Interviewer: An aspartate at the end of a strand stands out in this site on the target, a DUF4160 domain-containing protein, or possibly one domain of it. The binder is a nanobody, and both chains are numbered sequentially.

Target: MPTVLRVGGYRFFFYSMEGNEPSHIHVESGENVAKYWLEPVSLAMNDGFRSHELTKLRMLVIEHKNTFREAWDAHFGS

Starting nanobody: EVQLVESGGGLVQAGESLRLSCAASGSIAGAIALGWYRQPPGKQREGVAAIYRKGATEYAESVKGRFAISKANAKNTVYLQMNSLRPEDTAVYYCKVATRYNEYWGQGTQVTVSS

The two are predicted to dock like this:
């Protein structure tokens, strides 16, 4: 699983094989994981993060959106 | 190291149900995500359903309301309940286990839905 970015105790990554889903990014911290769509940035799934963390994560995803799209495109060729 | 074996596939008529099982040779308790993928004839493999460590789920739009993913950590097994099957659900179905560092796939089980 490629790690794209580590910031503030969060690891942003995607799985090696995602099939034909729209571009997205996973984020984990401890035992919590969430998924954000990139186009537009929106929460796809939350498994354990509290609402204030999701607010911070959404802002981090918006801030680094271009980095995540470029990494996605380089890996999946879209 | 985890080996995955899918079962429960077969030939059914449209509108019927099937339940797929995926037995893991080792513990799935450390998995970030467990999922089902499918490869229709002549098409790319696509995501069907996922379940996360704490129980959050995701479904492809084409299966929402018809399919249900579940897991039994004590049995190292993940399930896919497939209801109201349609011919377009015909595919080889694959189980996936994703840990922090590795992704493991099963060999696949064929599901064929006739009209």
């Amino acid at each position: 699983m490629p790690t794209v970015l580590r910031v503030g105790g969060y690891r942003f990554f995607f799985y090696s094989m995602e099939g034909n889903e729209p571009s997205h990014i996973h984020v984990e911290s401890g035992e919590n994981v969430a998924k954000y769509w990139l186009e537009p940035v929106s929460l796809a799934m939350n498994d354990g993060f509290r609402s204030h963390e999701l607010t911070k994560l959404r802002m981090l995803v918006i801030e680094h959106k271009n980095t995540f799209r470029e990494a996605w495109d380089a890996h999946f060729g879209s | 190291e985890v080996q995955l074996v899918e079962s429960g596939g077969g030939l059914v008529q449209a509108g019927e149900s099937l339940r797929l099982s995926c037995a893991a040779s080792g513990s799935i308790a450390g998995a970030i995500a467990l999922g089902w993928y499918r490869q229709p004839p002549g098409k790319q493999r696509e995501g069907v359903a996922a379940i996360y460590r704490k129980g959050a789920t995701e479904y492809a739009e084409s299966v929402k309301g018809r399919f249900a993913i579940s897991k039994a950590n004590a049995k190292n097994t993940v399930y896919l309940q497939m209801n109201s099957l349609r011919p377009e659900d015909t595919a080889v179905y694959y189980c996936k286990v994703a840990t922090r560092y590795n992704e493991y796939w099963g060999q696949g089980t064929q599901v064929t839905v006739s009209s």

How do they meet?

Designer: That aspartate is the target's D47, which forms backbone hydrogen bonds with the binder's CDR2, from R53 to A56. CDR1 touches target V33, while CDR3 reaches target Y15, S16, M17 and E28. All structures here are computed, and every effect on binding reflects a model's rating of the interface, not a measurement.

Interviewer: What does the substitution I32R do in the binder's CDR1?

Designer: It leaves predicted binding about the same, so the starting design remains the current lead. Isoleucine rests against target V33, whereas arginine forms a salt bridge with target E28 and a hydrogen bond to the backbone of G30. Binder R53 also pairs with target E31. The polar gains may just offset the lost hydrophobic contact.

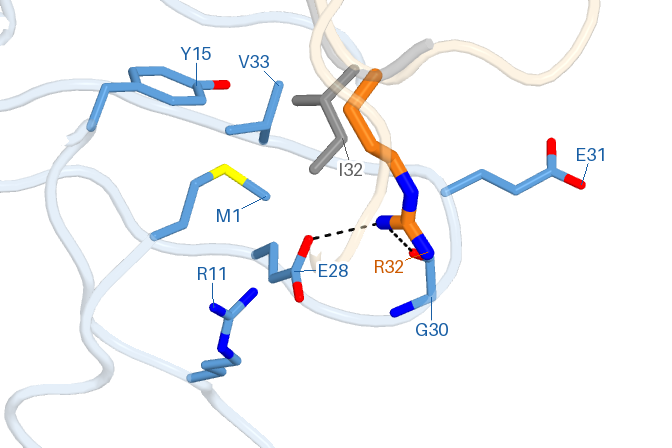
I32R near target E28, G30 and V33, with the old side chain gray, the new one orange and target residues blue. In every panel, a dashed line is a polar contact in that particular model; only those that persist from model to model count as bonds in the text.

Interviewer: And A33R, next door?

Designer: This variant comes out ahead in the prediction and becomes the current lead. Alanine only grazes target Y15. Arginine lies against that ring and forms a salt bridge with target E18, while binder R53 picks up one with target E31. A long, positive side chain seems to suit an aromatic surface with an acid beside it.

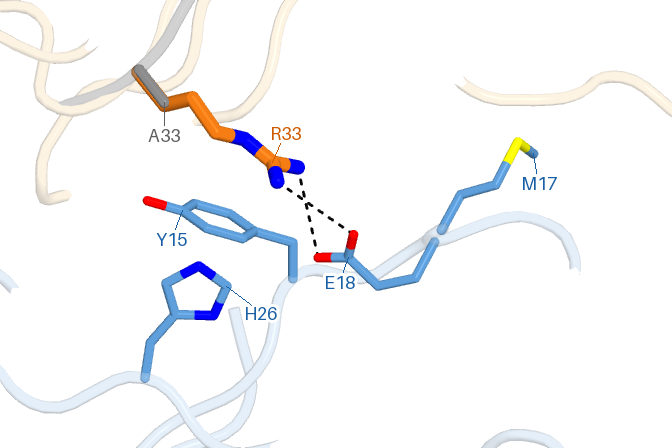
A33R with target Y15, M17, E18 and H26.

Interviewer: What about E103V in CDR3?

Designer: The modelled interaction gets weaker. Glutamate sits against target M1, Y15 and S16, hydrogen bonding to the backbones of M1 and S16 and to the serine itself. Valine keeps no consistent contact, probably because it is too short and its side chain cannot accept hydrogen bonds.

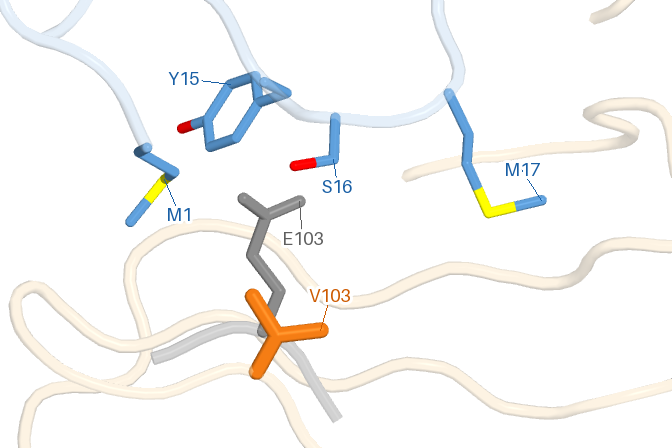
E103V with target M1, Y15, S16 and M17.

Interviewer: How does K54N fare in CDR2?

Designer: It is predicted to impair binding. Lysine lies along target E31 and D47, with hydrogen bonds to N32 and, through the backbone, D47. Asparagine still touches D47 but trades the rest for a bond to the target's N46 backbone. Contacts shift elsewhere too: binder Y52 leaves target V33 and D47, and binder R53 loses target E31. Binder R33 gains a salt bridge with target E21 but nears the positive K35. The shorter side chain may let the whole pose slip.

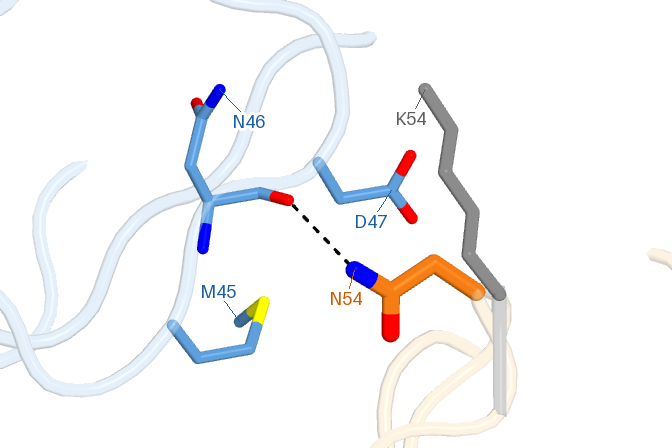
K54N with target M45, N46 and D47, the old binder laid onto the new pose.

Interviewer: What happens with T99S in CDR3?

Designer: The prediction is essentially unchanged, and A33R remains the only substitution kept. Threonine and serine both just brush target M1, so the methyl group seems to matter little, although binder R53 loses its backbone bond to target D47.

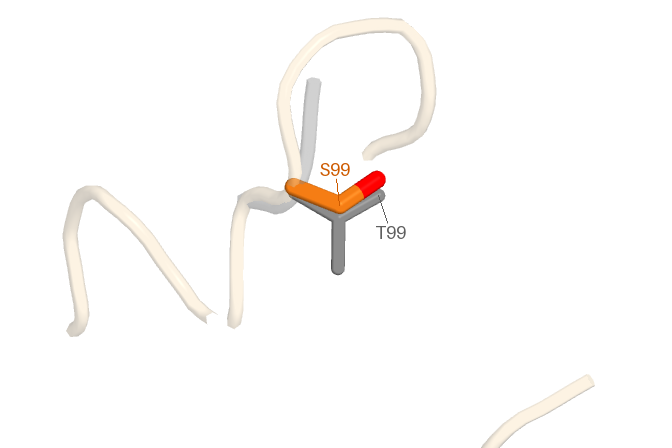
T99S, with no target residue close enough to be drawn.

Interviewer: And Y52H in CDR2?

Designer: It comes out behind in the prediction. Tyrosine hydrogen bonds to target H26 and nestles against V33, M45 and D47. Histidine retains only M45 and D47, and binder R53's backbone bond to target D47 goes as well. The smaller ring probably cannot reach the target's H26.

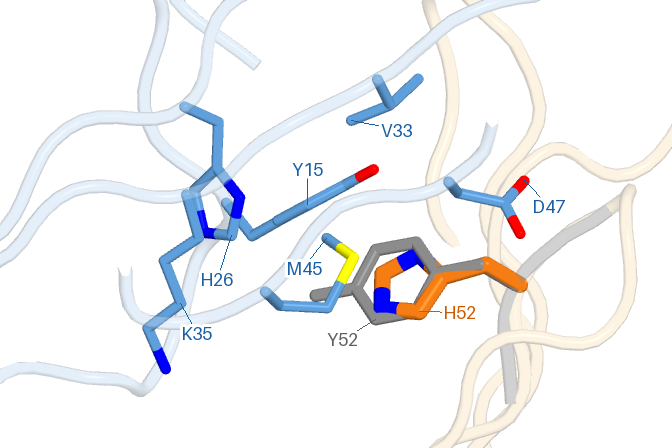
Y52H with target H26, V33, M45 and D47.

Interviewer: What does Y52W do there?

Designer: Tryptophan is also predicted to impair binding. It keeps tyrosine's contacts with target V33, M45 and D47 and leans on Y15 and H26, but makes no hydrogen bond to H26. Binder R53 again loses its backbone bond. Extra surface apparently cannot replace a well-placed polar group.

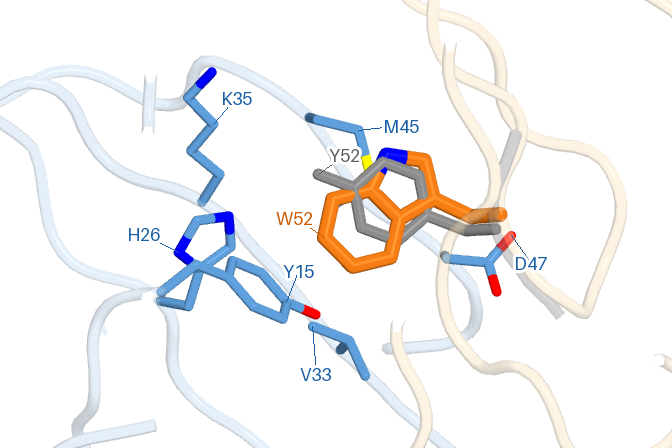
Y52W with target Y15, H26, V33, M45 and D47.

Interviewer: How about K54R?

Designer: The modelled interaction weakens. Arginine preserves lysine's hydrogen bonds to target N32 and D47, but rests against D47 and G48 instead of E31 and D47. Positive charge alone does not seem sufficient here. Like asparagine, it gives up E31, which may be the shared cost.

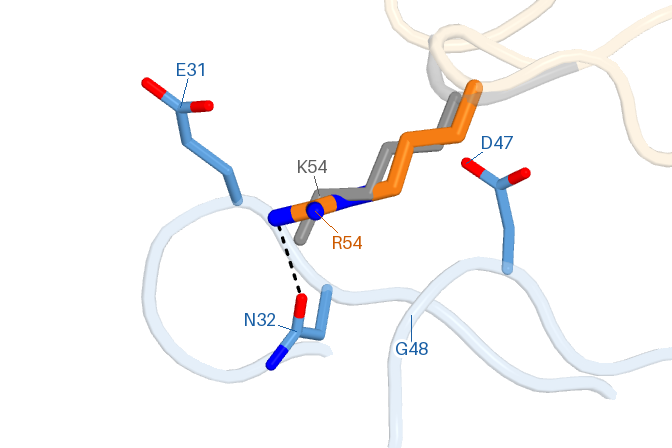
K54R with target E31, N32, D47 and G48.

Interviewer: What comes of A98G in CDR3?

Designer: It finishes about level in the prediction and is not kept. Alanine's methyl group meets target Y15, which glycine hardly reaches, and binder R53 loses its salt bridge with target E31. Neither contact appears essential.

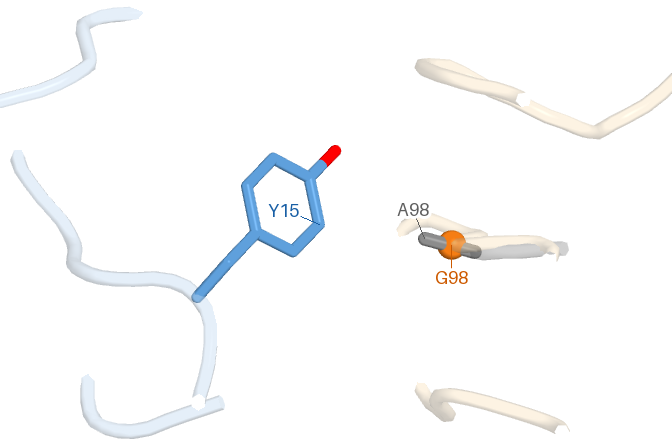
A98G with target Y15.

Interviewer: And E58T in CDR2?

Designer: Predicted binding holds steady, so the current lead stands. Glutamate touches target K35 and M45 and forms a salt bridge with the lysine, while threonine keeps only M45. Exposed salt bridges often add little because water competes for both charges, and that may apply here.

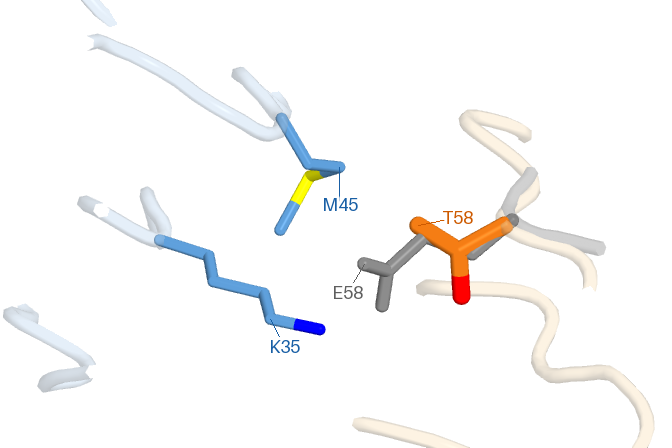
E58T with target K35 and M45.

Interviewer: What does K54H do?

Designer: It is predicted to improve binding, making A33R+K54H the current lead. Histidine drops lysine's hydrogen bond to target N32, but stays against E31 and D47, keeps the backbone bond and adds a further hydrogen bond to D47. Unlike asparagine and arginine, it holds both acids, which plausibly explains the difference.

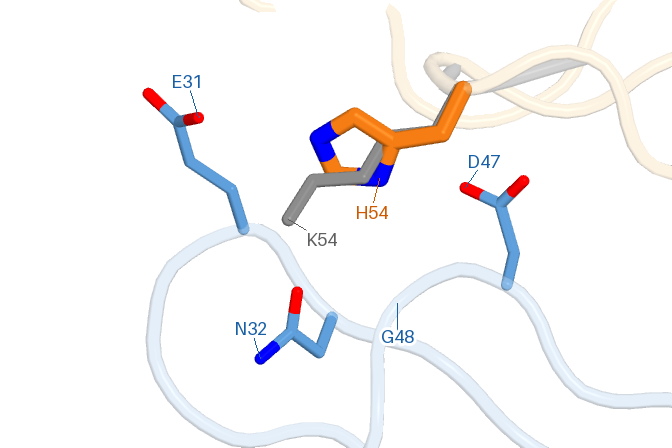
K54H with target E31, N32, D47 and G48.

Interviewer: How does Y52A fare on that background?

Designer: It falls far behind in the prediction. Alanine touches only target D47, abandoning H26, V33 and M45. Farther away, the binder's framework Y37 loses target M17 and E18, binder K96 loses its bond to the target's S16 backbone, and binder R33 approaches target K35. Removing the ring seems to unsettle much of the interface.

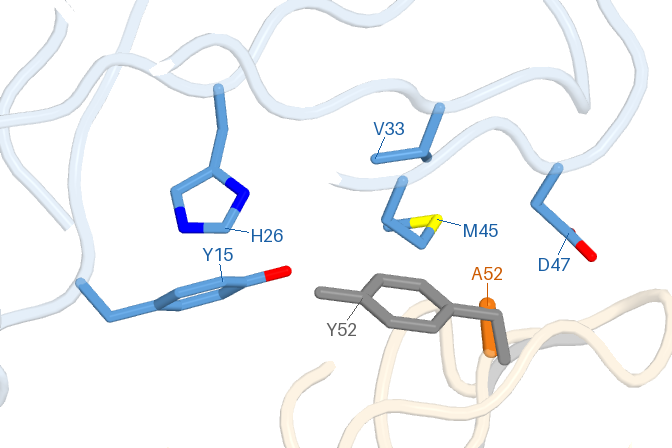
Y52A with target Y15, H26, V33, M45 and D47.

Interviewer: And Y52H, now with histidine at 54?

Designer: Once more the modelled interaction gets weaker. Histidine holds target M45 and D47 but loses V33 and the bond to H26, as before. Binder I32 gains contact with target Y15, while binder R33 sits near the like charge of target K35.

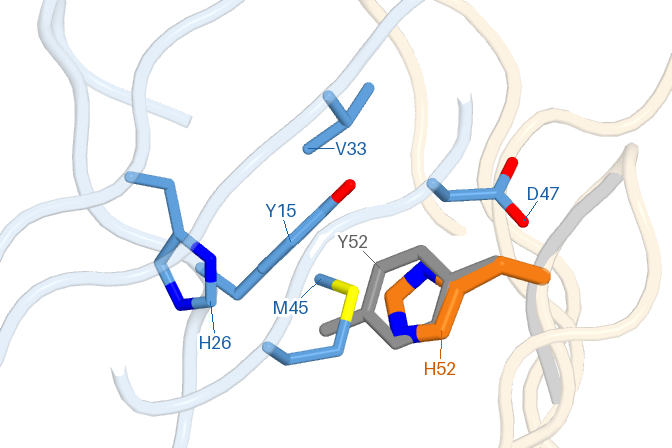
Y52H with target Y15, H26, V33, M45 and D47.

Interviewer: What about R100Y in CDR3?

Designer: That variant comes out behind in the prediction. Both residues make a backbone hydrogen bond with target R11 and lie against E28. Tyrosine adds contact with target G30 and a bond to its backbone, and binder I32 reaches target Y15. But arginine's salt bridge with E28 disappears, suggesting that the charge pairing is worth more than these gains.

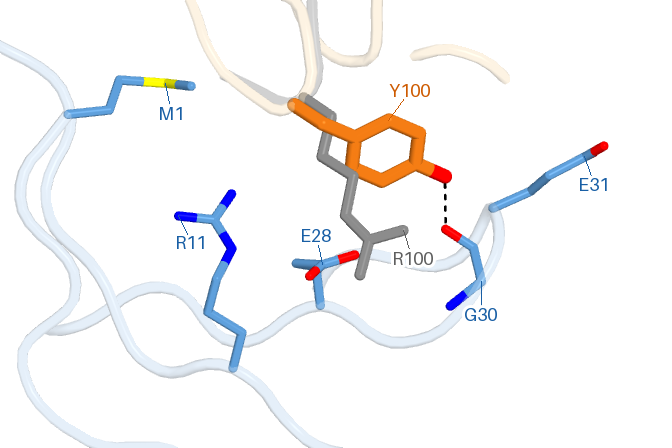
R100Y with target R11, E28 and G30.

Interviewer: And its neighbor, Y101D?

Designer: The prediction hardly moves, and the substitution is left out. Tyrosine and aspartate each only skim target M1. Tolerating such different chemistry suggests a peripheral position.

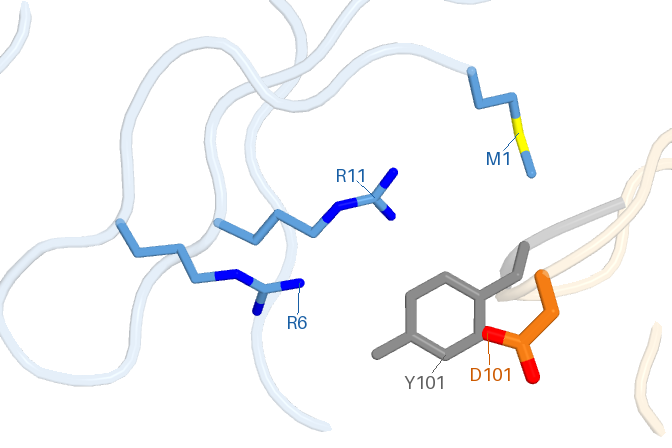
Y101D with target M1, R6 and R11.

Interviewer: What does Y52F do?

Designer: It is predicted to impair binding severely. Phenylalanine keeps the contacts with target V33, M45 and D47, but lacks the hydroxyl that bonds to H26. As with alanine, binder Y37 loses target M17 and E18, and binder K96 loses target S16. Every replacement at 52 forfeits the H26 bond, so it is probably an anchor, though that alone does not explain why phenylalanine fares worse than histidine.

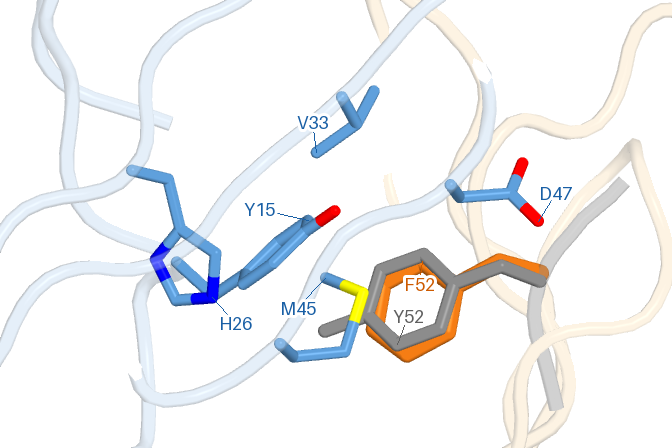
Y52F with target H26, V33, M45 and D47.

Interviewer: How does I32R fare on A33R+K54H?

Designer: Here it comes out ahead in the prediction and joins the current lead. Arginine again exchanges target V33 for a salt bridge with E28 and a bond to the G30 backbone, while binder R33 ends up near target K35. Position 32 makes the same contacts as in the earlier, neutral variant, so they do not explain the gain. It seems to depend on the background, but neither A33R nor K54H can be singled out.

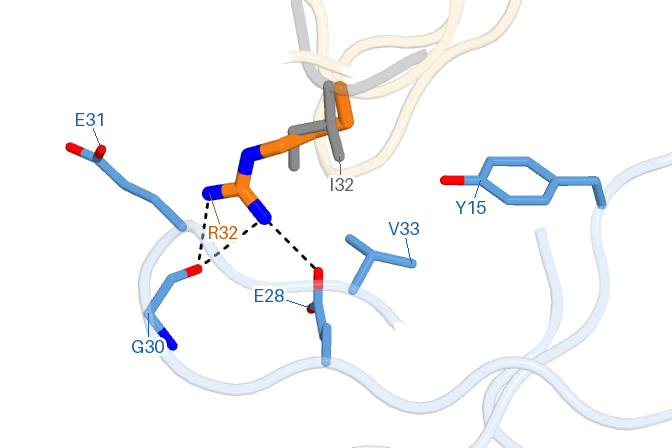
I32R with target Y15, E28, G30, E31 and V33.

Interviewer: Which design is best overall?

Designer: I32R+A33R+K54H, which is far ahead of the start in the prediction and has a confidently modelled interface.

Final nanobody: EVQLVESGGGLVQAGESLRLSCAASGSIAGARRLGWYRQPPGKQREGVAAIYRHGATEYAESVKGRFAISKANAKNTVYLQMNSLRPEDTAVYYCKVATRYNEYWGQGTQVTVSS

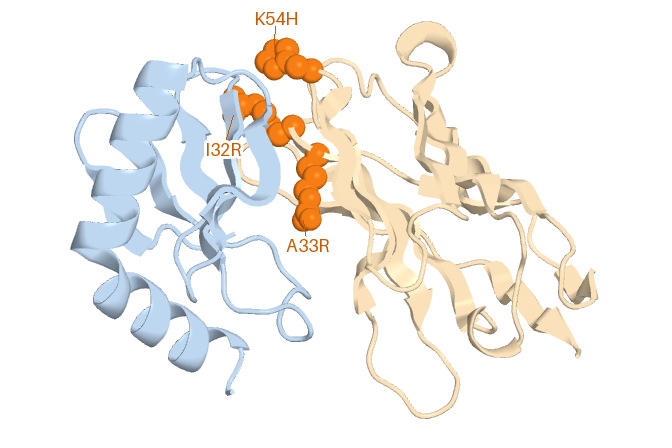
The whole final complex, target pale blue and binder pale orange, with side chains that differ from the start as orange spheres.

Interviewer: So what does this target want from a binder?

Designer: The predictions favor tyrosine at binder position 52, with its ring against target V33, M45 and D47 and its hydroxyl bonded to H26. They favor a CDR2 backbone that holds target D47, with histidine at 54 touching both E31 and D47. Arginines suit the other acids: binder R33 for target E18 and the nearby Y15, and binder R100 and, in this background, R32 for target E28. Binder E103 supplies hydrogen bonds to target S16. Binder positions 58, 98, 99 and 101 tolerate the single changes tried.

The predictions argue against smaller, bulkier or hydroxyl-free replacements for binder Y52, asparagine or arginine at 54, trading the charge at 100 for tyrosine, and a short hydrophobic side chain at 103.